Side-chain substitutions in a nanobody directed at a HicB family antitoxin

The starting design was a 116-residue nanobody (VHH) set against the strands and neighbouring helical surface of a type II toxin-antitoxin system HicB family antitoxin from a Saprospiraceae bacterium. All structures and binding effects were computed rather than measured.

Target, possibly one domain of the protein: MVSQSDEILFTAHIKFDKASEMYYGYLPNLPAAQTFALNLDELYKNLNEVLNLCLEELSAEEISNAQSHFIGTALLRVKK

Starting design: QVQLVESGGGLVQPRGSLRLSCAASGFTFDSYIVSWYRQAPGKEREMVSTIRTGNGRTNYSDSVKGRFTISRDNAKNTVYLHMNSLKPEDTAVYYCNARQGEEQPWGQGTQVTVSS

This is the structural model for those sequences.
């Protein structure tokens, strides 16, 4: 399925660290695109900033390789 | 193999100053999140300061704002913690940590003791 959008999708992994009381985020397919923030709204903004910095140094092939084909996680319920 | 070595700890009088260093080997500090943590006896480890080495973004805990400054020297592959106006409450083992993705190597720590 090909979208007509100009958007490129990347997956970010986000964790809250209790010792620092901060959120950390990084892109598993582009780990240099990582940052931190005190709340999720700021983390999203900071991640977009550092992702754009990384993309400025990548070729079209490198960008294609860094894109995520991950589309989600799901919880499965089974009877005990 | 990624390694971190802390140095610069010691005994200092109240209101004194120290500079801690966190030197990296086996990698270059250009896209890491480097943090200083501290742990006093009987207390939980707490973050002191954090820097993203790529763009210099920082954060400080409220207990050290205005007194401590984190900085980087990417040419020396080193992050510093400049500690001023030291208080007895700053006595702890100080650890540096470098994060890239899932990797979180730690140094062995350096003791800072502030006594009258």
């Amino acid at each position: 399925m090909v979208s007509q959008s100009d958007e490129i999708l990347f997956t970010a992994h986000i964790k809250f660290d209790k010792a620092s009381e901060m959120y950390y985020g990084y892109l598993p397919n582009l780990p240099a695109a990582q940052t931190f923030a005190l709340n999720l709204d700021e983390l999203y903004k900071n991640l977009n900033e550092v992702l754009n910095l990384c993309l400025e140094e990548l070729s079209a092939e490198e960008i294609s390789n860094a894109q995520s084909h991950f589309i989600g996680t799901a919880l499965l319920r089974v009877k005990k | 193999q990624v390694q971190l070595v802390e140095s610069g700890g010691g005994l200092v009088q109240p209101r004194g100053s120290l500079r801690l260093s966190c030197a990296a080997s086996g990698f270059t500090f250009d896209s890491y999140i480097v943090s200083w943590y501290r742990q006093a006896p009987g207390k939980e480890r707490e973050m002191v300061s954090t820097i993203r080495t790529g763009n210099g973004r920082t954060n400080y805990s409220d207990s050290v704002k205005g007194r401590f400054t984190i900085s980087r020297d990417n040419a020396k592959n080193t992050v510093y913690l400049h500690m001023n106006s030291l208080k007895p409450e700053d006595t702890a083992v100080y650890y540096c940590n470098a994060r890239q993705g899932e990797e979180q190597p730690w140094g062995q720590g350096t003791q800072v003791t502030v006594s009258s």

Numbering ran sequentially along each chain, without an antibody scheme. At the centre, binder Ile33 in CDR1 lay against target Tyr24, Gln34, Thr35 and Phe36. From CDR2, Arg52 hydrogen-bonded to the target backbone and Arg57 formed a salt bridge with target Glu49. CDR3 met target Gln34 through backbone hydrogen bonds and target Lys15 through its Glu102. Each design was made from, and compared with, the best so far, termed the reference.

Design 1. T58D/R99Y replaced binder Thr58, which grazed target Phe36, and binder Arg99, which contacted target Tyr24 and Gln34. The prediction was that binding fell sharply. No reliable pose emerged, so contacts could not explain the loss, and the starting design remained the reference.

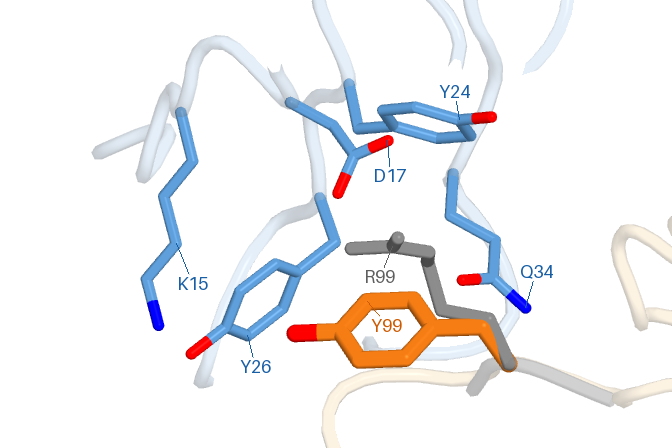
R99Y laid onto the earlier pose near target Tyr24 and Gln34, with the old side chain gray, the new one orange and target residues blue. Only one of the repeated predictions is pictured each time, with dashes for its possible hydrogen bonds; the text follows the consensus of the predictions, so the two can differ.

Design 2. G54L/Q100F changed binder Gly54, which had no steady partner, and Gln100, which touched target Pro31 and Gln34. In the modelled complex, the pair enhanced affinity and was carried forward. Leu54 reached target Leu53, while Phe100 covered target Pro31 and Ala32. Either or both may have helped by burying nonpolar surface.

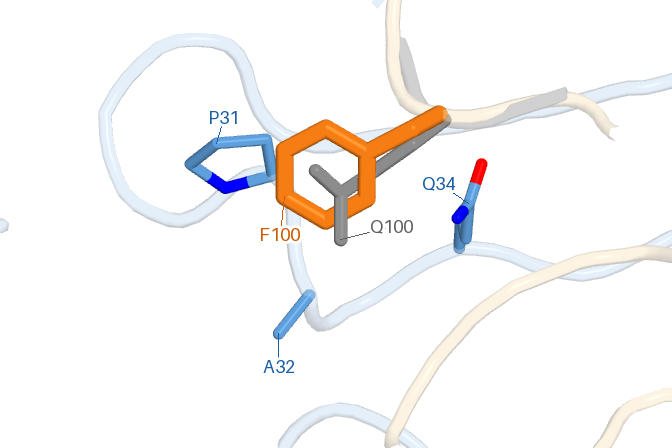
Q100F beside target Pro31, Ala32 and Gln34.

Design 3. G101S added a side chain to binder Gly101, whose backbone hydrogen-bonded to target Gln34. Computed against the reference, the outcome was negative for binding. Ser101 touched target Tyr26 but lacked that bond, suggesting that the loop needed glycine's small size or flexibility.

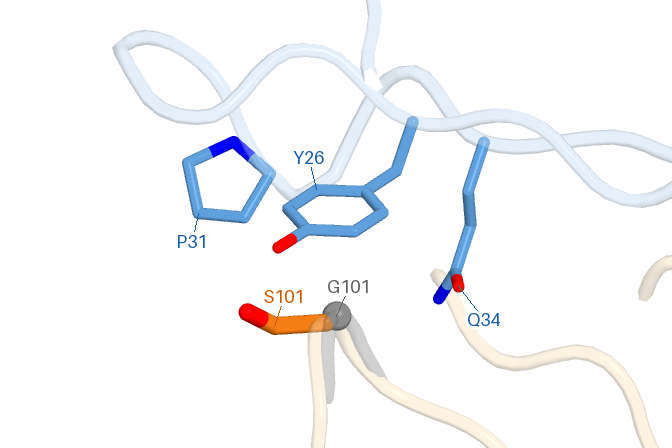
G101S beside target Tyr26, Pro31 and Gln34.

Design 4. R57K/E102L altered binder Arg57, which contacted target Phe36, Asn46 and Glu49, and binder Glu102, which hydrogen-bonded to target Tyr26. Once these substitutions were made, the predicted interaction was undermined. Lys57 kept the packing but lost the salt bridge despite its positive charge, and Leu102 only brushed Tyr26. Either polar loss could have been responsible.

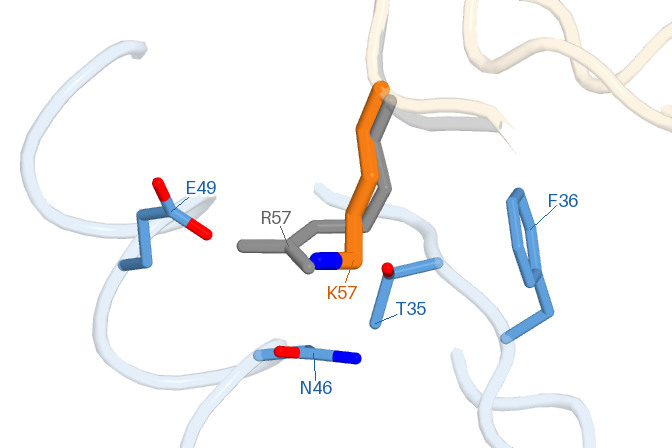
R57K beside target Phe36, Asn46 and Glu49.

Design 5. L54F enlarged binder Leu54, which rested on Leu53 in the target helix. The variant was expected to grip far more loosely than the reference. It could not be placed with confidence, so a poor fit of the rigid ring against the helix remained conjecture.

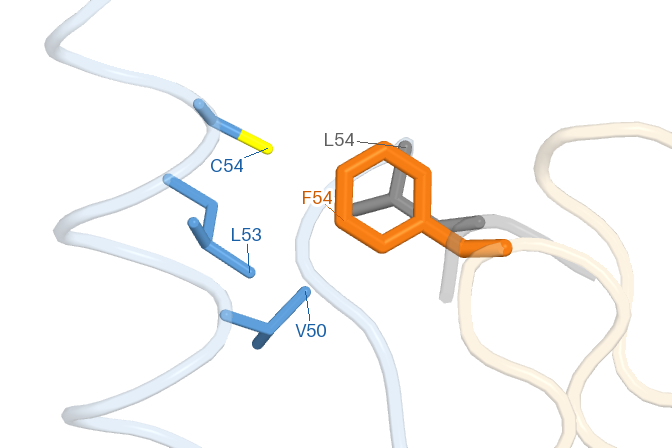
L54F beside target Val50, Leu53 and Cys54.

Design 6. T50P replaced binder Thr50, which lay against target Met22 and Phe36. In predicted binding, the design was superior to the reference and succeeded it. Pro50 kept both partners, and binder Arg52 gained packing against target Gln34. Proline may have stiffened the start of CDR2 or better suited these nonpolar neighbours.

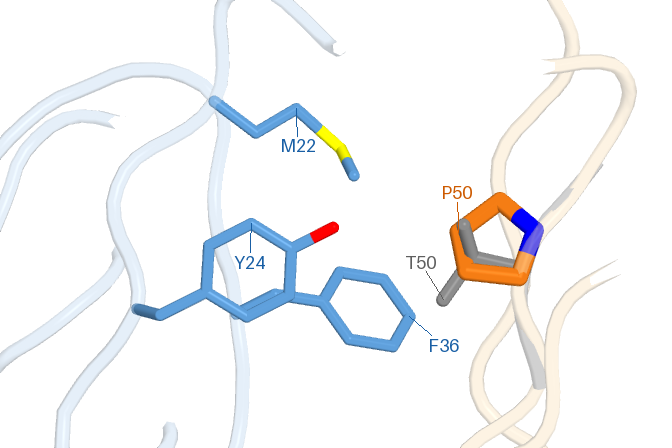
T50P beside target Met22, Tyr24 and Phe36.

Design 7. S31V/F100H changed binder Ser31, which contacted target Ala32 and Gln34, and binder Phe100, which covered target Pro31 and Ala32. The computed call was that binding went down. Val31 preserved serine's contacts, whereas His100 lost Ala32. The smaller, more polar ring was a plausible cause, although it was not tested alone.

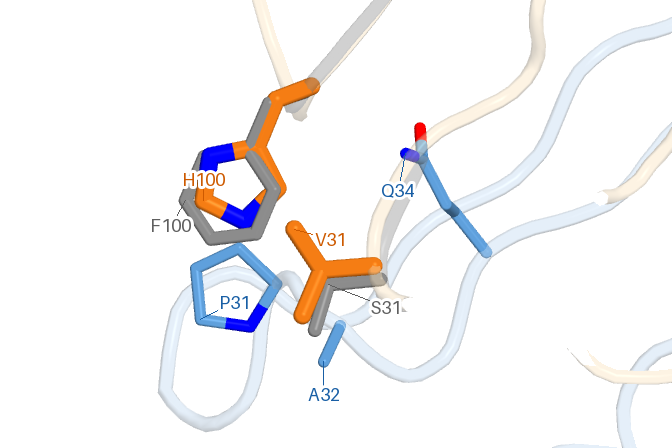
S31V/F100H beside target Pro31, Ala32 and Gln34.

Design 8. P50F put an aromatic ring at binder Pro50, next to target Met22 and Phe36. For the modelled complex, this was an affinity-reducing change. Both contacts survived and others appeared, but binder Ile33 lost target Tyr24, and binder Arg52 lost its bonds to the target backbone. The added bulk probably displaced these neighbours.

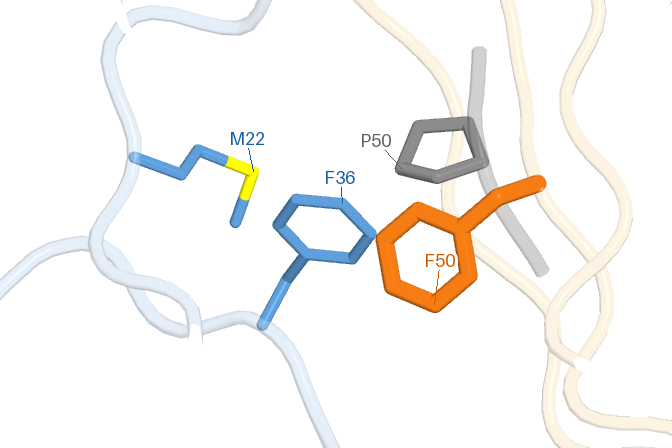
P50F beside target Met22 and Phe36.

Design 9. R52Y/F100T replaced binder Arg52, bonded to the backbone of target Ala32 and Gln34, and binder Phe100, seated on target Pro31 and Ala32. Relative to the reference, the computed outcome was strongly negative. Tyr52 kept only the Ala32 bond, Thr100 scarcely reached the target, and binder Gly101 lost its bond to Gln34. Together, the substitutions seemed to loosen the hold around that target residue.

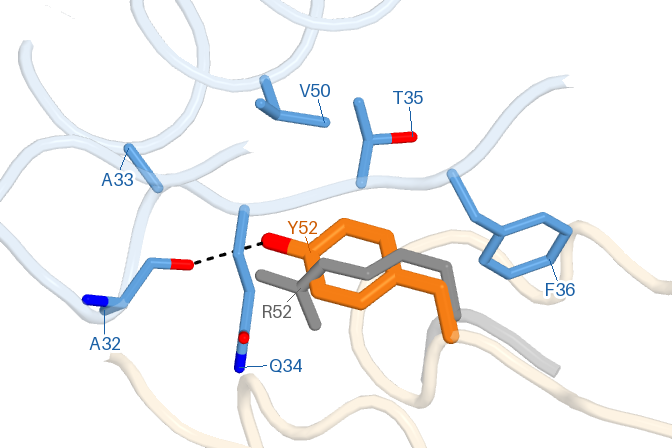
R52Y beside target Ala32, Gln34 and Val50.

Design 10. S31D introduced a charge at binder Ser31, which touched target Ala32 and hydrogen-bonded to target Gln34. The predicted interaction was preserved at about the level of the reference, which was retained. Asp31 made the same contacts, presumably because the bond came from its backbone.

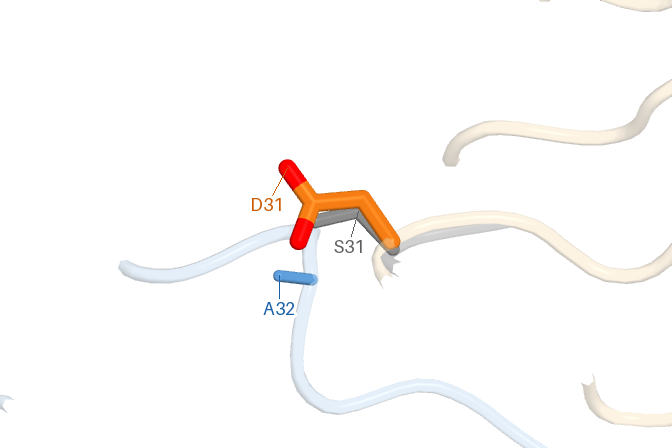
S31D beside target Ala32.

Design 11. I33V/R57G shortened binder Ile33, which spanned target Tyr24 and Gln34 to Phe36, and removed the binder Arg57 side chain from target Phe36, Asn46 and Glu49. The modelled grip was much looser than that of the reference. Val33 missed Tyr24, Gly57 lost the hydrogen bond and salt bridge, and binder Ser31 and Arg52 lost their bonds to Gln34. Both truncations probably contributed.

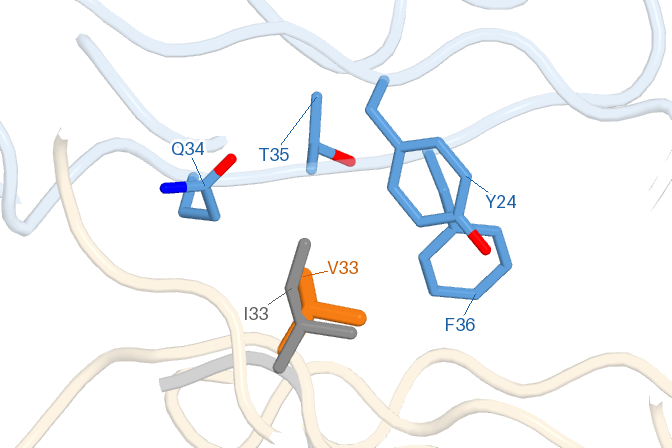
I33V beside target Tyr24, Gln34, Thr35 and Phe36.

Design 12. S31L/R99Q changed binder Ser31 and Arg99, which touched target Ala32 and Tyr24, respectively, and both bonded to target Gln34. In terms of predicted binding, the design was far inferior to the reference. Leu31 kept its contacts. Gln99 removed a like charge near target Lys15 but lost Tyr24, and binder Gly101 lost its Gln34 bond. Arginine's packing may have outweighed its repulsion, although a cost from leucine could not be excluded.

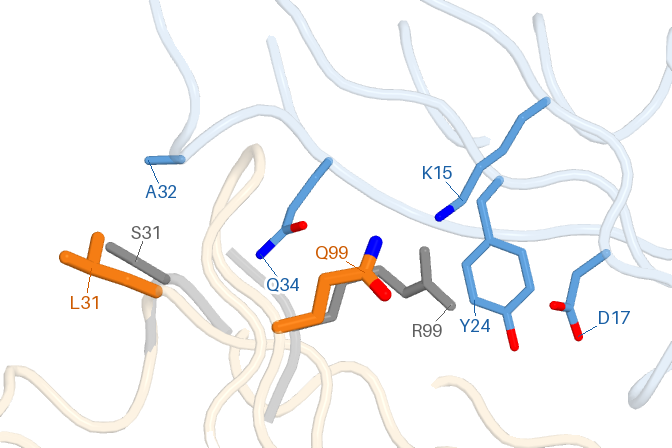
S31L/R99Q beside target Lys15, Tyr24, Ala32 and Gln34.

Design 13. I33V alone trimmed one carbon from binder Ile33, which touched target Tyr24, Gln34, Thr35 and Phe36. The prediction was that binding declined. Tyr24 contact vanished, binder Ser31 lost its hydrogen bond, and binder Arg52 traded its bonds to the target backbone at Ala32 and Gln34 for one to Thr35. Isoleucine's reach apparently kept the surrounding interface aligned.

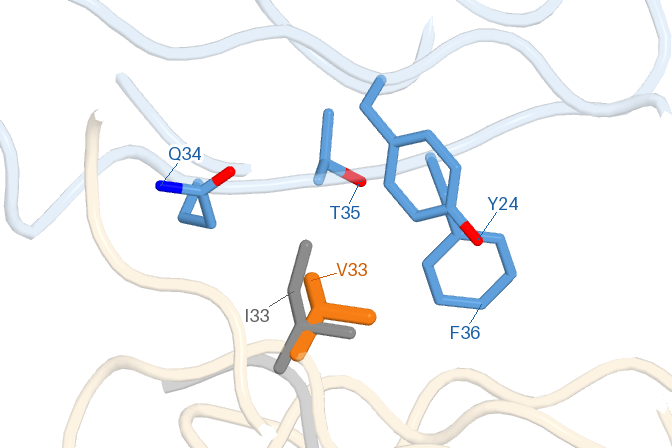
I33V among target Tyr24, Gln34, Thr35 and Phe36.

Design 14. Y32F/F100Q altered binder Tyr32, which skimmed target Gln34, and binder Phe100, which lay over target Pro31 and Ala32. In the computed complex, the pair reduced affinity. Phe32 remained peripheral, while Gln100 held only Pro31. As in design 7, this suggested a preference for phenylalanine at binder position 100 without isolating it.

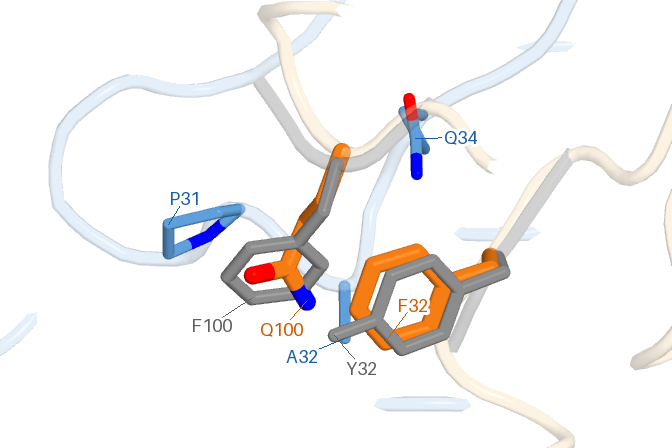
Y32F/F100Q beside target Pro31, Ala32 and Gln34.

Design 15. S35Y/R52N changed binder Ser35, which lacked a stable contact, and Arg52, which bonded to the backbone of target Ala32 and Gln34. The computed outcome was positive for binding, and this design became the reference. Tyr35 reached target Ser20, and Asn52 kept the Gln34 bond. Binder Tyr37 and Leu54 gained target Ala19 and Val50, respectively, and binder Gly101 bonded to target Tyr24. The broader footprint may explain the gain, which could not be assigned to either substitution.

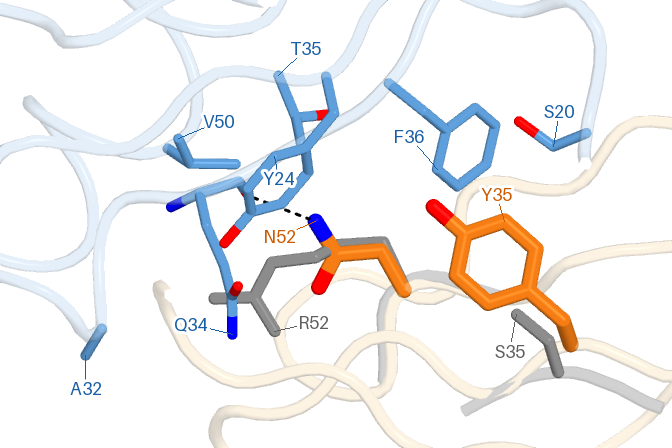
S35Y/R52N beside target Ser20, Ala32 and Gln34.

Design 16. I33V/N55A shortened binder Ile33, still on target Tyr24 and Gln34 to Phe36, and binder Asn55, which grazed target Glu49, Val50 and Leu53. With both made, the modelled interaction was severely undermined. Ala55 settled against Glu49, but Val33 lost target Tyr24 and Thr35, binder Arg57 left Phe36, and binder Gly101 lost its Gln34 bond. Valine again seemed to unsettle the centre, while alanine's share was unresolved.

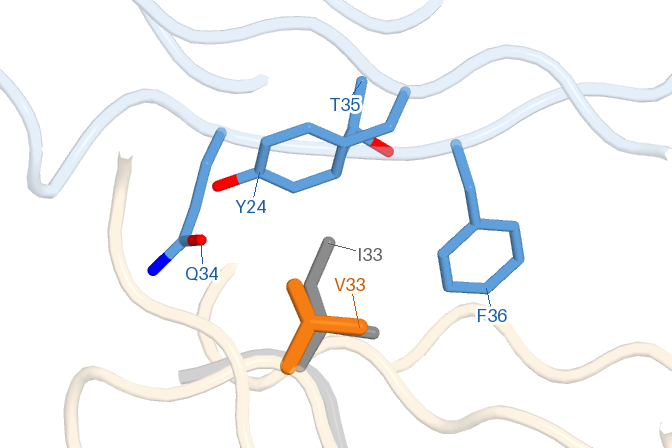
I33V against target Tyr24, Gln34, Thr35 and Phe36.

Design 17. P50T/N52R restored the original residues at binder Pro50, which touched target Phe36, and binder Asn52, which bonded to target Gln34. The binder was predicted to grip more loosely than the reference. Thr50 regained target Met22 and Arg52 regained target Ala32, so the contacts did not explain the decline, although it agreed with proline's advantage in design 6.

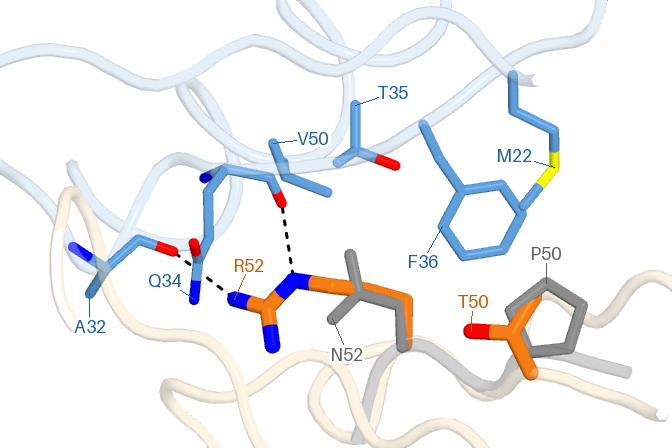
P50T/N52R beside target Met22, Ala32, Gln34 and Phe36.

The best overall was design 15, carrying S35Y/T50P/R52N/G54L/Q100F. Its predicted binding was far better than that of the start, and its interface was modelled with moderate confidence.

Final design: QVQLVESGGGLVQPRGSLRLSCAASGFTFDSYIVYWYRQAPGKEREMVSPINTLNGRTNYSDSVKGRFTISRDNAKNTVYLHMNSLKPEDTAVYYCNARFGEEQPWGQGTQVTVSS

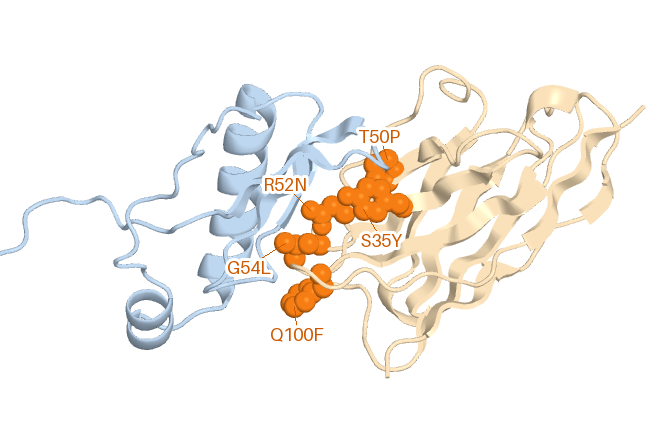
The final complex, with the target pale blue, the binder pale orange and side chains differing from the start as orange spheres.

The predictions favored a binder centred on target Tyr24 and Gln34 to Phe36, with isoleucine at binder position 33, compact proline at 50, a hydrogen-bonding partner for the target backbone at 52 and glycine at 101. Binder Tyr35, Leu54 and Phe100 extended the packing onto the target's loops and helix, although these, like Asn52, arrived in pairs. Paired substitutions also supported keeping binder Arg57, Arg99 and Glu102, which combined polar bonds with packing against aromatic rings, while position 31 tolerated aspartate. The predictions argued against shortening binder residue 33, placing phenylalanine at 50 or 54, and giving up hydrogen bonds to target Gln34, even in exchange for new contacts elsewhere.